A tryptophan on a beta strand, flanked by leucine and valine side chains, marks the binding site on the target, NADH-quinone oxidoreductase subunit C from Thermoprotei.

Target sequence: MEELGNECSLQPIGPYRYQCIIEKEKIRGLAHRLSAMETTFLLLTATDYPDEKKFELTYVFWNHASKSLIIIKTHVNRDSPQIDTISDLFPGATYSEAEAYDLVGVDFIGNPHIKRGIFAPTDVVEKGIFPLRKDSGV

Starting binder, a helical miniprotein of 69 residues: NNKSSYKDAFAKVKAELEEEAKKYDIPDELLEAILDLIEELMRKSDDPEAYAQFIANLVKRIIKKIAKQ

Predicted structure:
């Protein structure tokens, strides 16, 4: 975990669990750091906070050396919801990013597999709706 | 959404993952950490039952990867 202390202040939040909240502009540097460790991408999810005009992104990694879950949280502006991809460093994230884009509307800049309609129904896509937003009406 | 509906889905996931973790001798505290994370994510979901199946399959893969190390 010491290698991440300079990229973010990892906080123990329980046994086997470390968390860090970062600015979205730090995601590339942190992902480069994690990819140089024995680290596996596990999942990414986006949570809609419409009252705060933000999406919270939760990235979860497994670090094999420390036998720990590393949870990275960051926020993007709901009105301009974009962040750099990590799929070039963690190919396992490609599907998770595409899903968050299609269902929630977060754009992962540089992911070549991002498009609408992979996960969302055609009628929803034609209406310009992101169905997992809390104000989507779906 | 309905927070009580995710609890039924989570209980099924928990039972399934407890059986899987026993096969691979995963420490109880590590399994608990994984389950706490999964419960948080399911609580935030609009479709907890569909999400539960996706997460259970993912975590079984994680458990196997942990056991290989």
């Amino acid at each position: 975990m010491e290698e991440l202390g300079n990229e973010c202040s990892l906080q123990p939040i329980g046994p086997y669990r470390y968390q860090c909240i970062i600015e979205k502009e730090k995601i590339r540097g942190l992902a480069h750091r994690l990819s140089a460790m024995e680290t596996t991408f596990l999942l990414l999810t986006a949570t809609d906070y419409p009252d705060e005009k933000k999406f919270e992104l939760t990235y979860v990694f497994w670090n094999h050396a420390s036998k720990s879950l590393i949870i990275i949280k960051t926020h993007v502006n709901r009105d301009s919801p974009q962040i750099d991809t990590i799929s070039d460093l963690f190919p396992g994230a490609t599907y998770s990013e595409a899903e968050a884009y299609d269902l929630v509307g977060v754009d992962f800049i540089g992911n070549p597999h991002i498009k609408r309609g992979i996960f969302a129904p055609t009628d929803v896509v034609e209406k310009g709706i992101f169905p997992l937003r809390k104000d989507s009406g779906v | 959404n309905n927070k009580s509906s995710y609890k039924d889905a989570f209980a099924k996931v928990k039972a399934e993952l407890e059986e899987e973790a026993k096969k691979y001798d995963i420490p109880d505290e590590l399994l608990e950490a994984i389950l706490d994370l999964i419960e948080e994510l399911m609580r935030k979901s609009d479709d907890p039952e569909a999400y539960a199946q996706f997460i259970a399959n993912l975590v079984k893969r994680i458990i196997k990867k942990i056991a290989k190390q």

Every structure and outcome here is computed, not measured. Replacements are always in the binder, and each round builds on the current lead, the best design so far.

## Round 1: A50M and F54M

Neither A50 nor F54, in binder helix 3, holds a steady target contact. Do A50M and F54M tighten or loosen binding?

Prediction: Tighter, and both are kept. M50 packs against target P131 and L132, and M54 against E99 and L103. Flexible methionines probably reach nonpolar surface their predecessors miss, though their contributions cannot be separated.

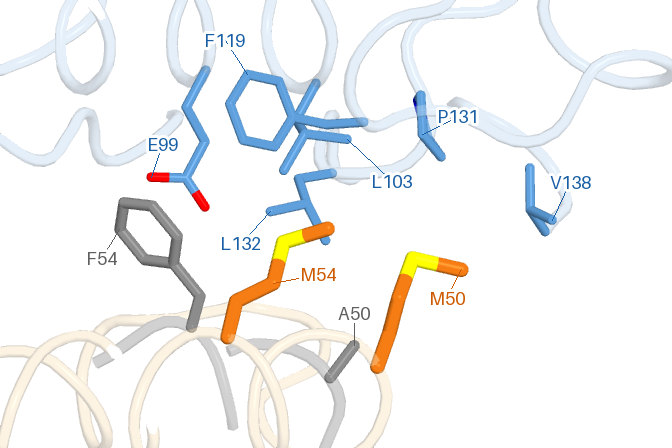
A50M and F54M near target E99, L103, P131 and L132, with the old binder overlaid on the new pose, old side chains gray, new ones orange and target residues blue. Each close-up shows one of several predicted models, with close polar atoms joined by dashes; some don't hold up in repeat predictions, and the text doesn't count them.

## Round 2: S45Q

Binder loop residue S45 has no steady partner. Does S45Q gain or lose affinity?

Prediction: It gains affinity and joins the lead. Q45 only grazes target A46 and T47, while binder L58 leaves target L43. These contacts do not explain the gain.

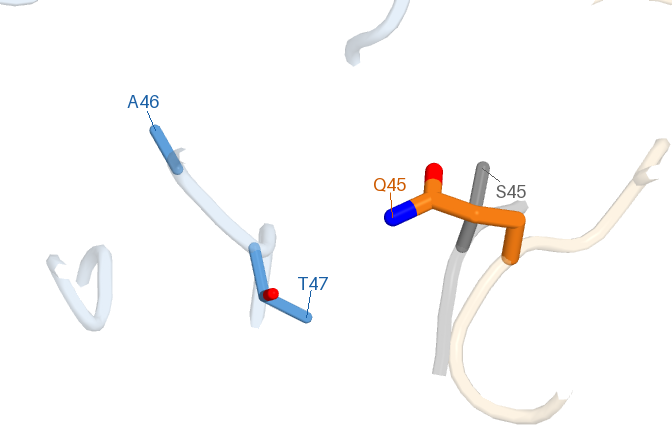
S45Q beside target A46 and T47.

## Round 3: L37H and I66M

L37, in binder helix 2, rests on target V60 and I71; I66, in helix 3, rests on target W62. Would L37H with I66M disrupt binding?

Prediction: Yes, severely, so the lead stands. No reliable pose emerges. Polar histidine may suit the greasy strands poorly, but either replacement could be responsible.

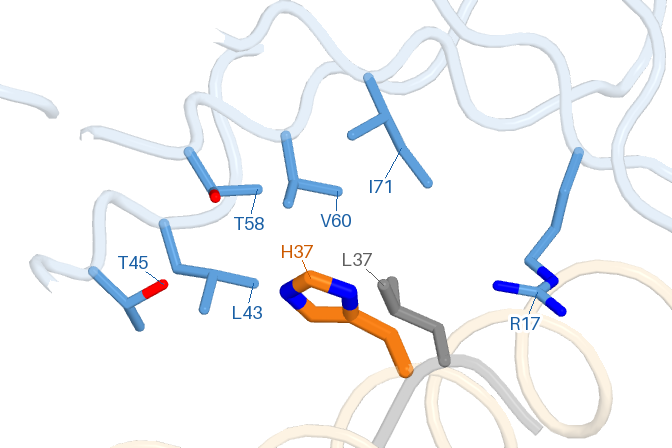
L37H near target R17, V60 and I71.

## Round 4: L30F and M50L

Binder L30, in helix 2, contacts target Y16 and W62, and M50 contacts target L132. Are L30F and M50L favourable or unfavourable?

Prediction: Neither; the pair looks neutral and is not kept. F30 lies against target L42, W62 and L69, and L50 retains L132. Both spots seem to accept another hydrophobic shape.

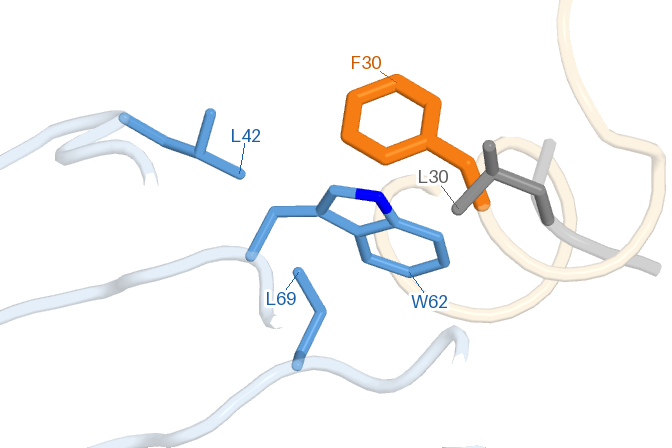
L30F near target L42, W62 and L69, with the old binder overlaid on the new pose.

## Round 5: K44R and K65N

Binder K44, in helix 2, packs against target T47, pairs with E56 and makes a backbone hydrogen bond to K134, near the like-charged K73. Binder K65, in helix 3, lies on target T40 and L42 and hydrogen-bonds to F41's backbone. Is the K44R, K65N variant tighter or looser?

Prediction: Looser, so the lead stays. R44 keeps the backbone bond and adds a hydrogen bond to target Y49, but loses T47 and the E56 salt bridge. N65 has no steady contact. Either loss could account for the decline.

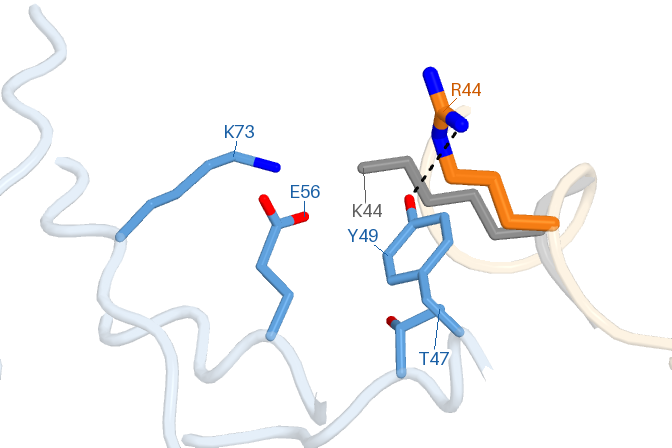
K44R among target T47, Y49, E56 and K73.

## Round 6: A33M and I34D

In binder helix 2, A33 sits against target R17 and I34 brushes target L69. Do A33M and I34D gain or lose affinity?

Prediction: They lose a great deal and are discarded. The pose becomes uncertain. Methionine may crowd the interface, or aspartate may bring a charge against nonpolar surface.

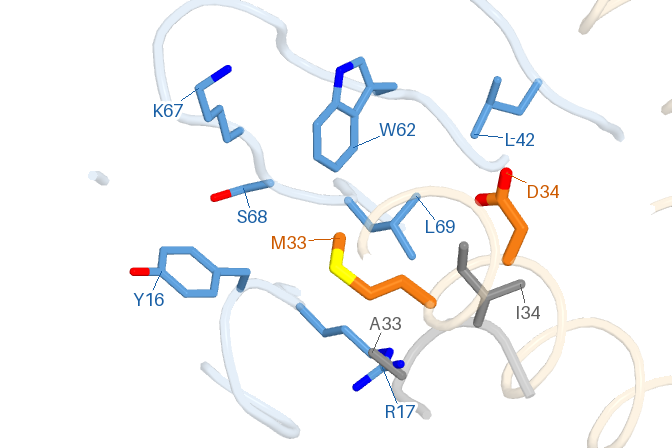
A33M and I34D near target Y16, R17, W62 and L69.

## Round 7: Q45F and K65A

Binder Q45 grazes target A46 and T47, while K65 engages target T40, F41 and L42. Would Q45F with K65A disrupt binding?

Prediction: No, binding looks undisturbed, and the lead is unchanged. Both new residues touch the target only lightly, and the F41 hydrogen bond disappears. K65 may be dispensable, unless F45 or the returning contact of binder L58 with target L43 compensates.

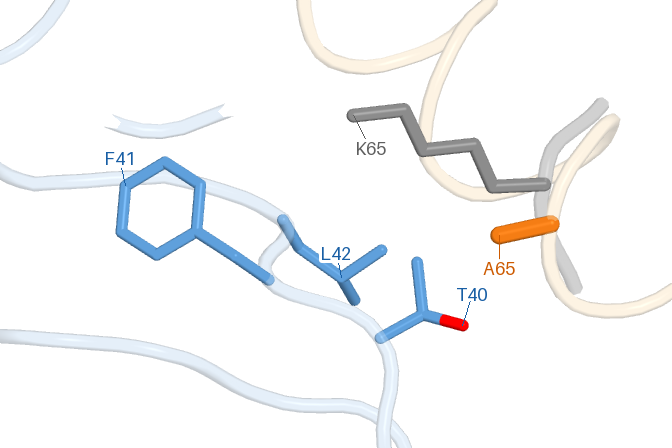
K65A beside target T40, F41 and L42.

## Round 8: E40M and Q69Y

E40, in binder helix 2, forms a salt bridge with target K73, and the binder's terminal Q69 rests on target H64. Are E40M and Q69Y favourable or unfavourable?

Prediction: Unfavourable, and neither is kept. Neither new side chain finds a steady partner. Losing the charge pair is a plausible cause, though the H64 contact goes too.

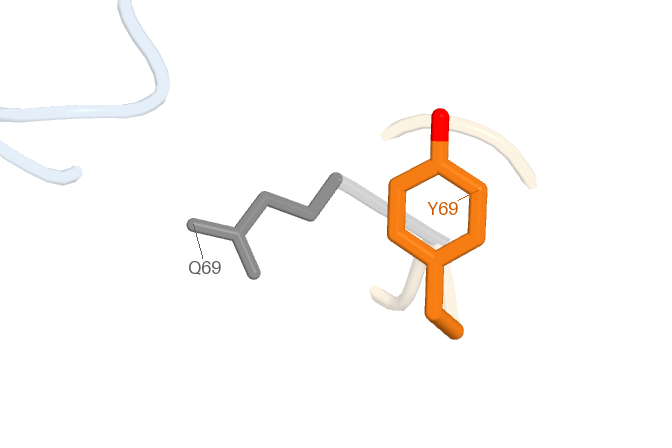
Q69Y, with the old binder overlaid on the new pose and no target residue close enough to draw.

## Round 9: Y51F and L58K

In the current lead, helix 3 residues Y51 and L58 lack steady target contacts. Do Y51F and L58K tighten or loosen binding?

Prediction: Tighter, and both carry forward. F51 packs against target T45, and K58 forms a salt bridge with target E99. Shedding a hydroxyl may ease packing, while lysine complements the acidic helix residue; either could help.

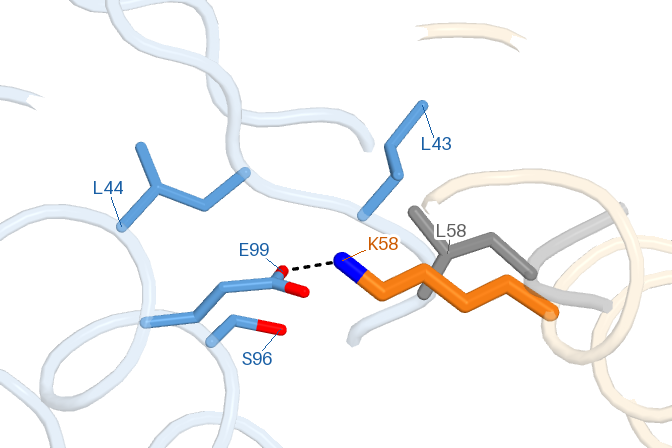
L58K near target L43, S96 and E99.

## Round 10: L37H and K44W

Binder L37 covers target V60 and I71, while K44 engages target T47, E56 and K134. Do L37H and K44W gain or lose affinity?

Prediction: They lose affinity, so the lead holds. H37 still reaches V60 and I71, but W44 has no steady contact, and binder E40 loses target K73. The broken salt bridges may matter, as may histidine's polarity.

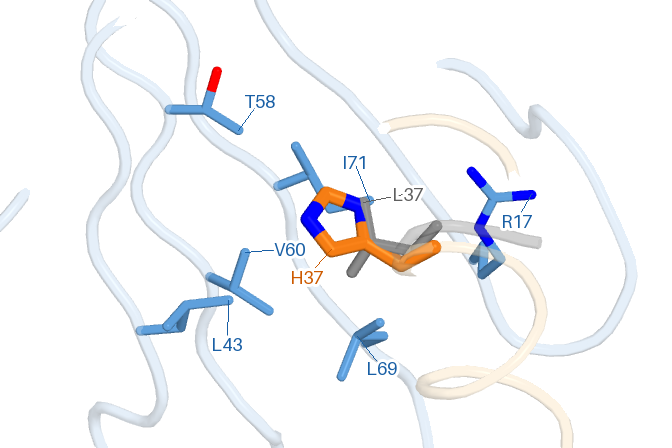
L37H among target R17, V60, L69 and I71.

## Round 11: L37I

Binder L37 still lies on target V60 and I71. Would L37I disrupt binding?

Prediction: No, it enhances binding and enters the lead. I37 keeps both partners and adds target R17 and L69. Binder L30 and I34 also settle on L69, and binder D36 pairs with R17. Isoleucine's branching probably seats helix 2 more snugly on the sheet.

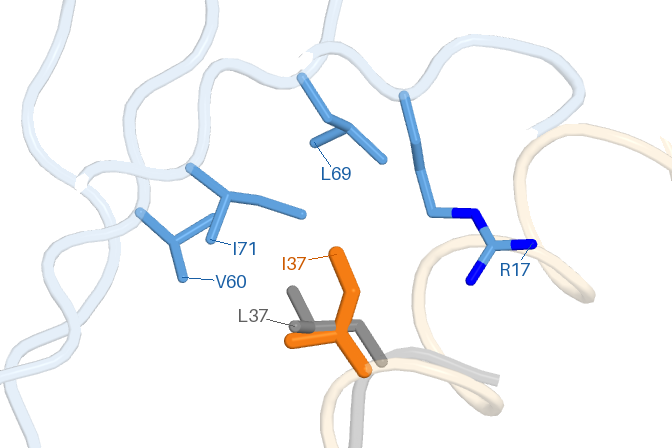
L37I among target R17, V60, L69 and I71.

## Round 12: M54L

Binder M54 lies against target E99 and L103. Is M54L favourable or unfavourable?

Prediction: Neither; it looks neutral, and M54 stays. L54 retains only L103, suggesting that this hydrophobic contact matters more than packing against E99.

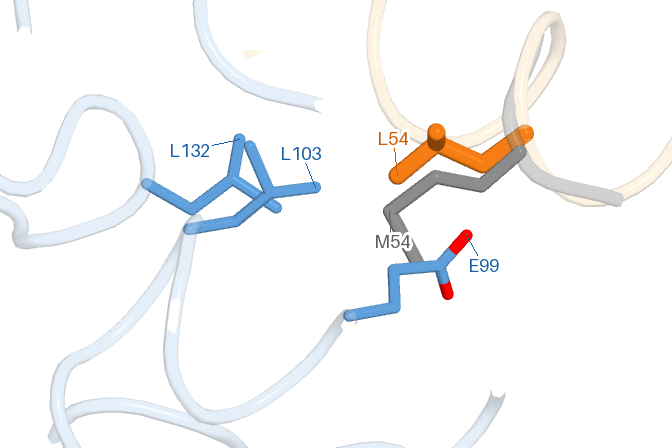
M54L near target E99, L103 and L132.

## Round 13: K3P and D47N

K3, in binder helix 1, has no steady partner, and binder loop residue D47 skims target L132. Do K3P and D47N tighten or loosen binding?

Prediction: Neither; affinity matches the lead, which stays. P3 gains no contact, and N47 merely brushes target L132 and V138. Both positions appear peripheral.

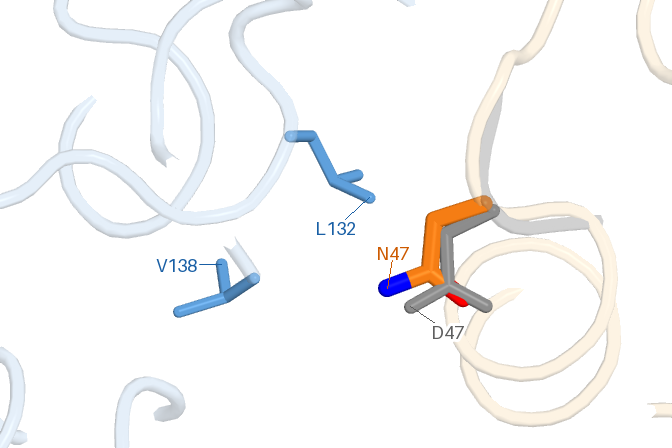
D47N near target L132 and V138.

## Round 14: E29D

E29, in binder helix 2, leans on target P15 and Y16. Does E29D gain or lose affinity?

Prediction: Neither; affinity is about unchanged, and E29 stays. The shorter D29 gives up P15 but packs against and hydrogen-bonds to Y16, apparently an even trade.

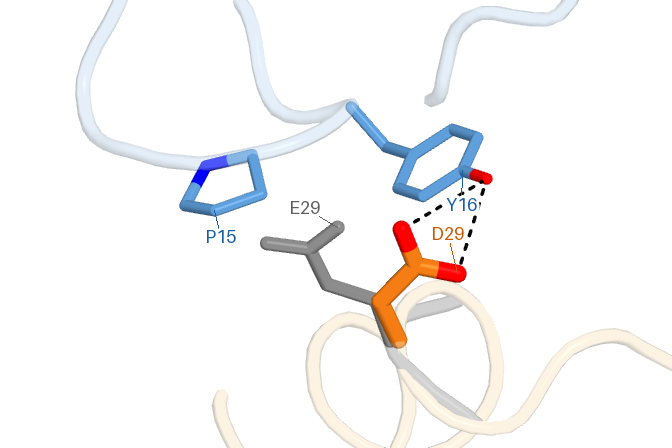
E29D beside target P15 and Y16.

## Round 15: I66F

Binder I66 now contacts target L42 and W62. Would I66F disrupt binding?

Prediction: Yes, severely, so I66 stays. F66 touches the same pair, but binder E29 loses target P15, and binder L30 loses target Y16 and L69. The ring may fit poorly and shift neighbouring helix 2.

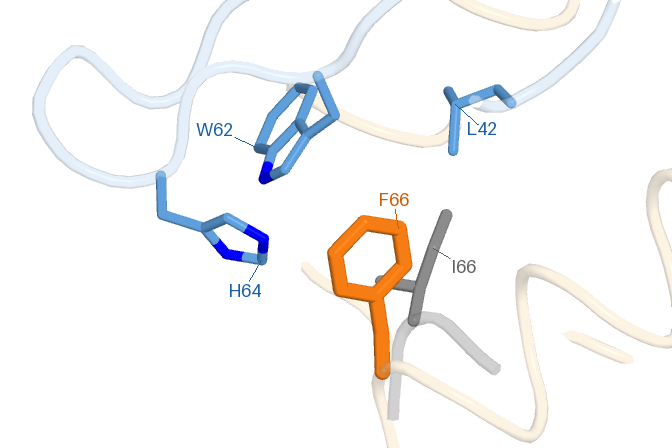
I66F near target L42, W62 and H64.

## Round 16: L31V and Q69N

L31, in binder helix 2, has no steady target contact, while binder Q69 rests on target H64. Are L31V and Q69N favourable or unfavourable?

Prediction: Favourable, and both are kept. V31 has no steady partner either, N69 only skims H64, and binder A33 gains target Y16. The contacts offer no clear explanation.

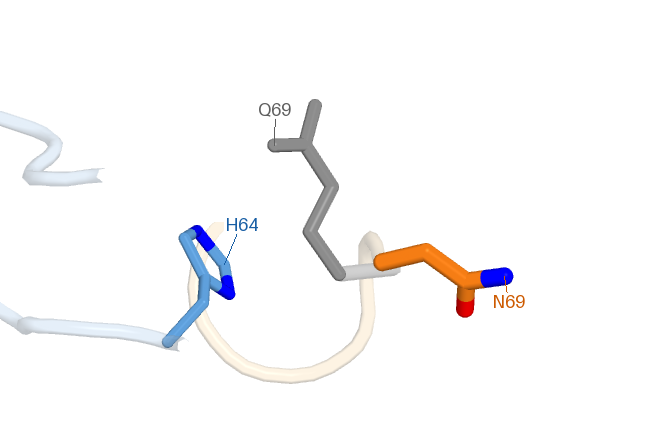
Q69N beside target H64.

## What this target wants

The best design carries L31V, L37I, S45Q, A50M, Y51F, F54M, L58K and Q69N. It has a confidently modelled interface and is predicted to bind far better than the start.

Final sequence: NNKSSYKDAFAKVKAELEEEAKKYDIPDELVEAILDIIEELMRKQDDPEMFAQMIANKVKRIIKKIAKN

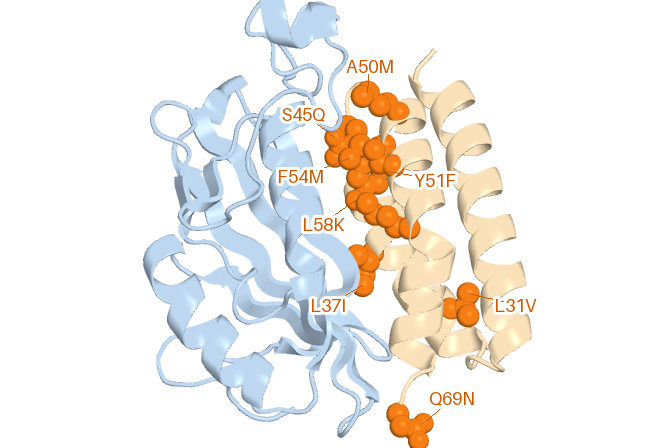
The final complex, with the target pale blue, the binder pale orange and side chains that differ from the start as orange spheres.

The predictions favour a hydrophobic centre: isoleucine at binder position 37 over target V60, L69 and I71, isoleucine at 66 against target L42 and W62, and leucine or phenylalanine at 30. Methionine or leucine at binder positions 50 and 54 suits target L132 and L103, and binder F51 covers target T45. Around this centre, they favour charge pairs: binder D36 with target R17, E40 with K73, K44 with E56, and K58 with E99.

They disfavour phenylalanine at binder position 66. With less certainty, since these were tried only in pairs, they also disfavour histidine at 37, methionine at 33 or 66, aspartate at 34, tyrosine at 69, and replacing E40 or K44.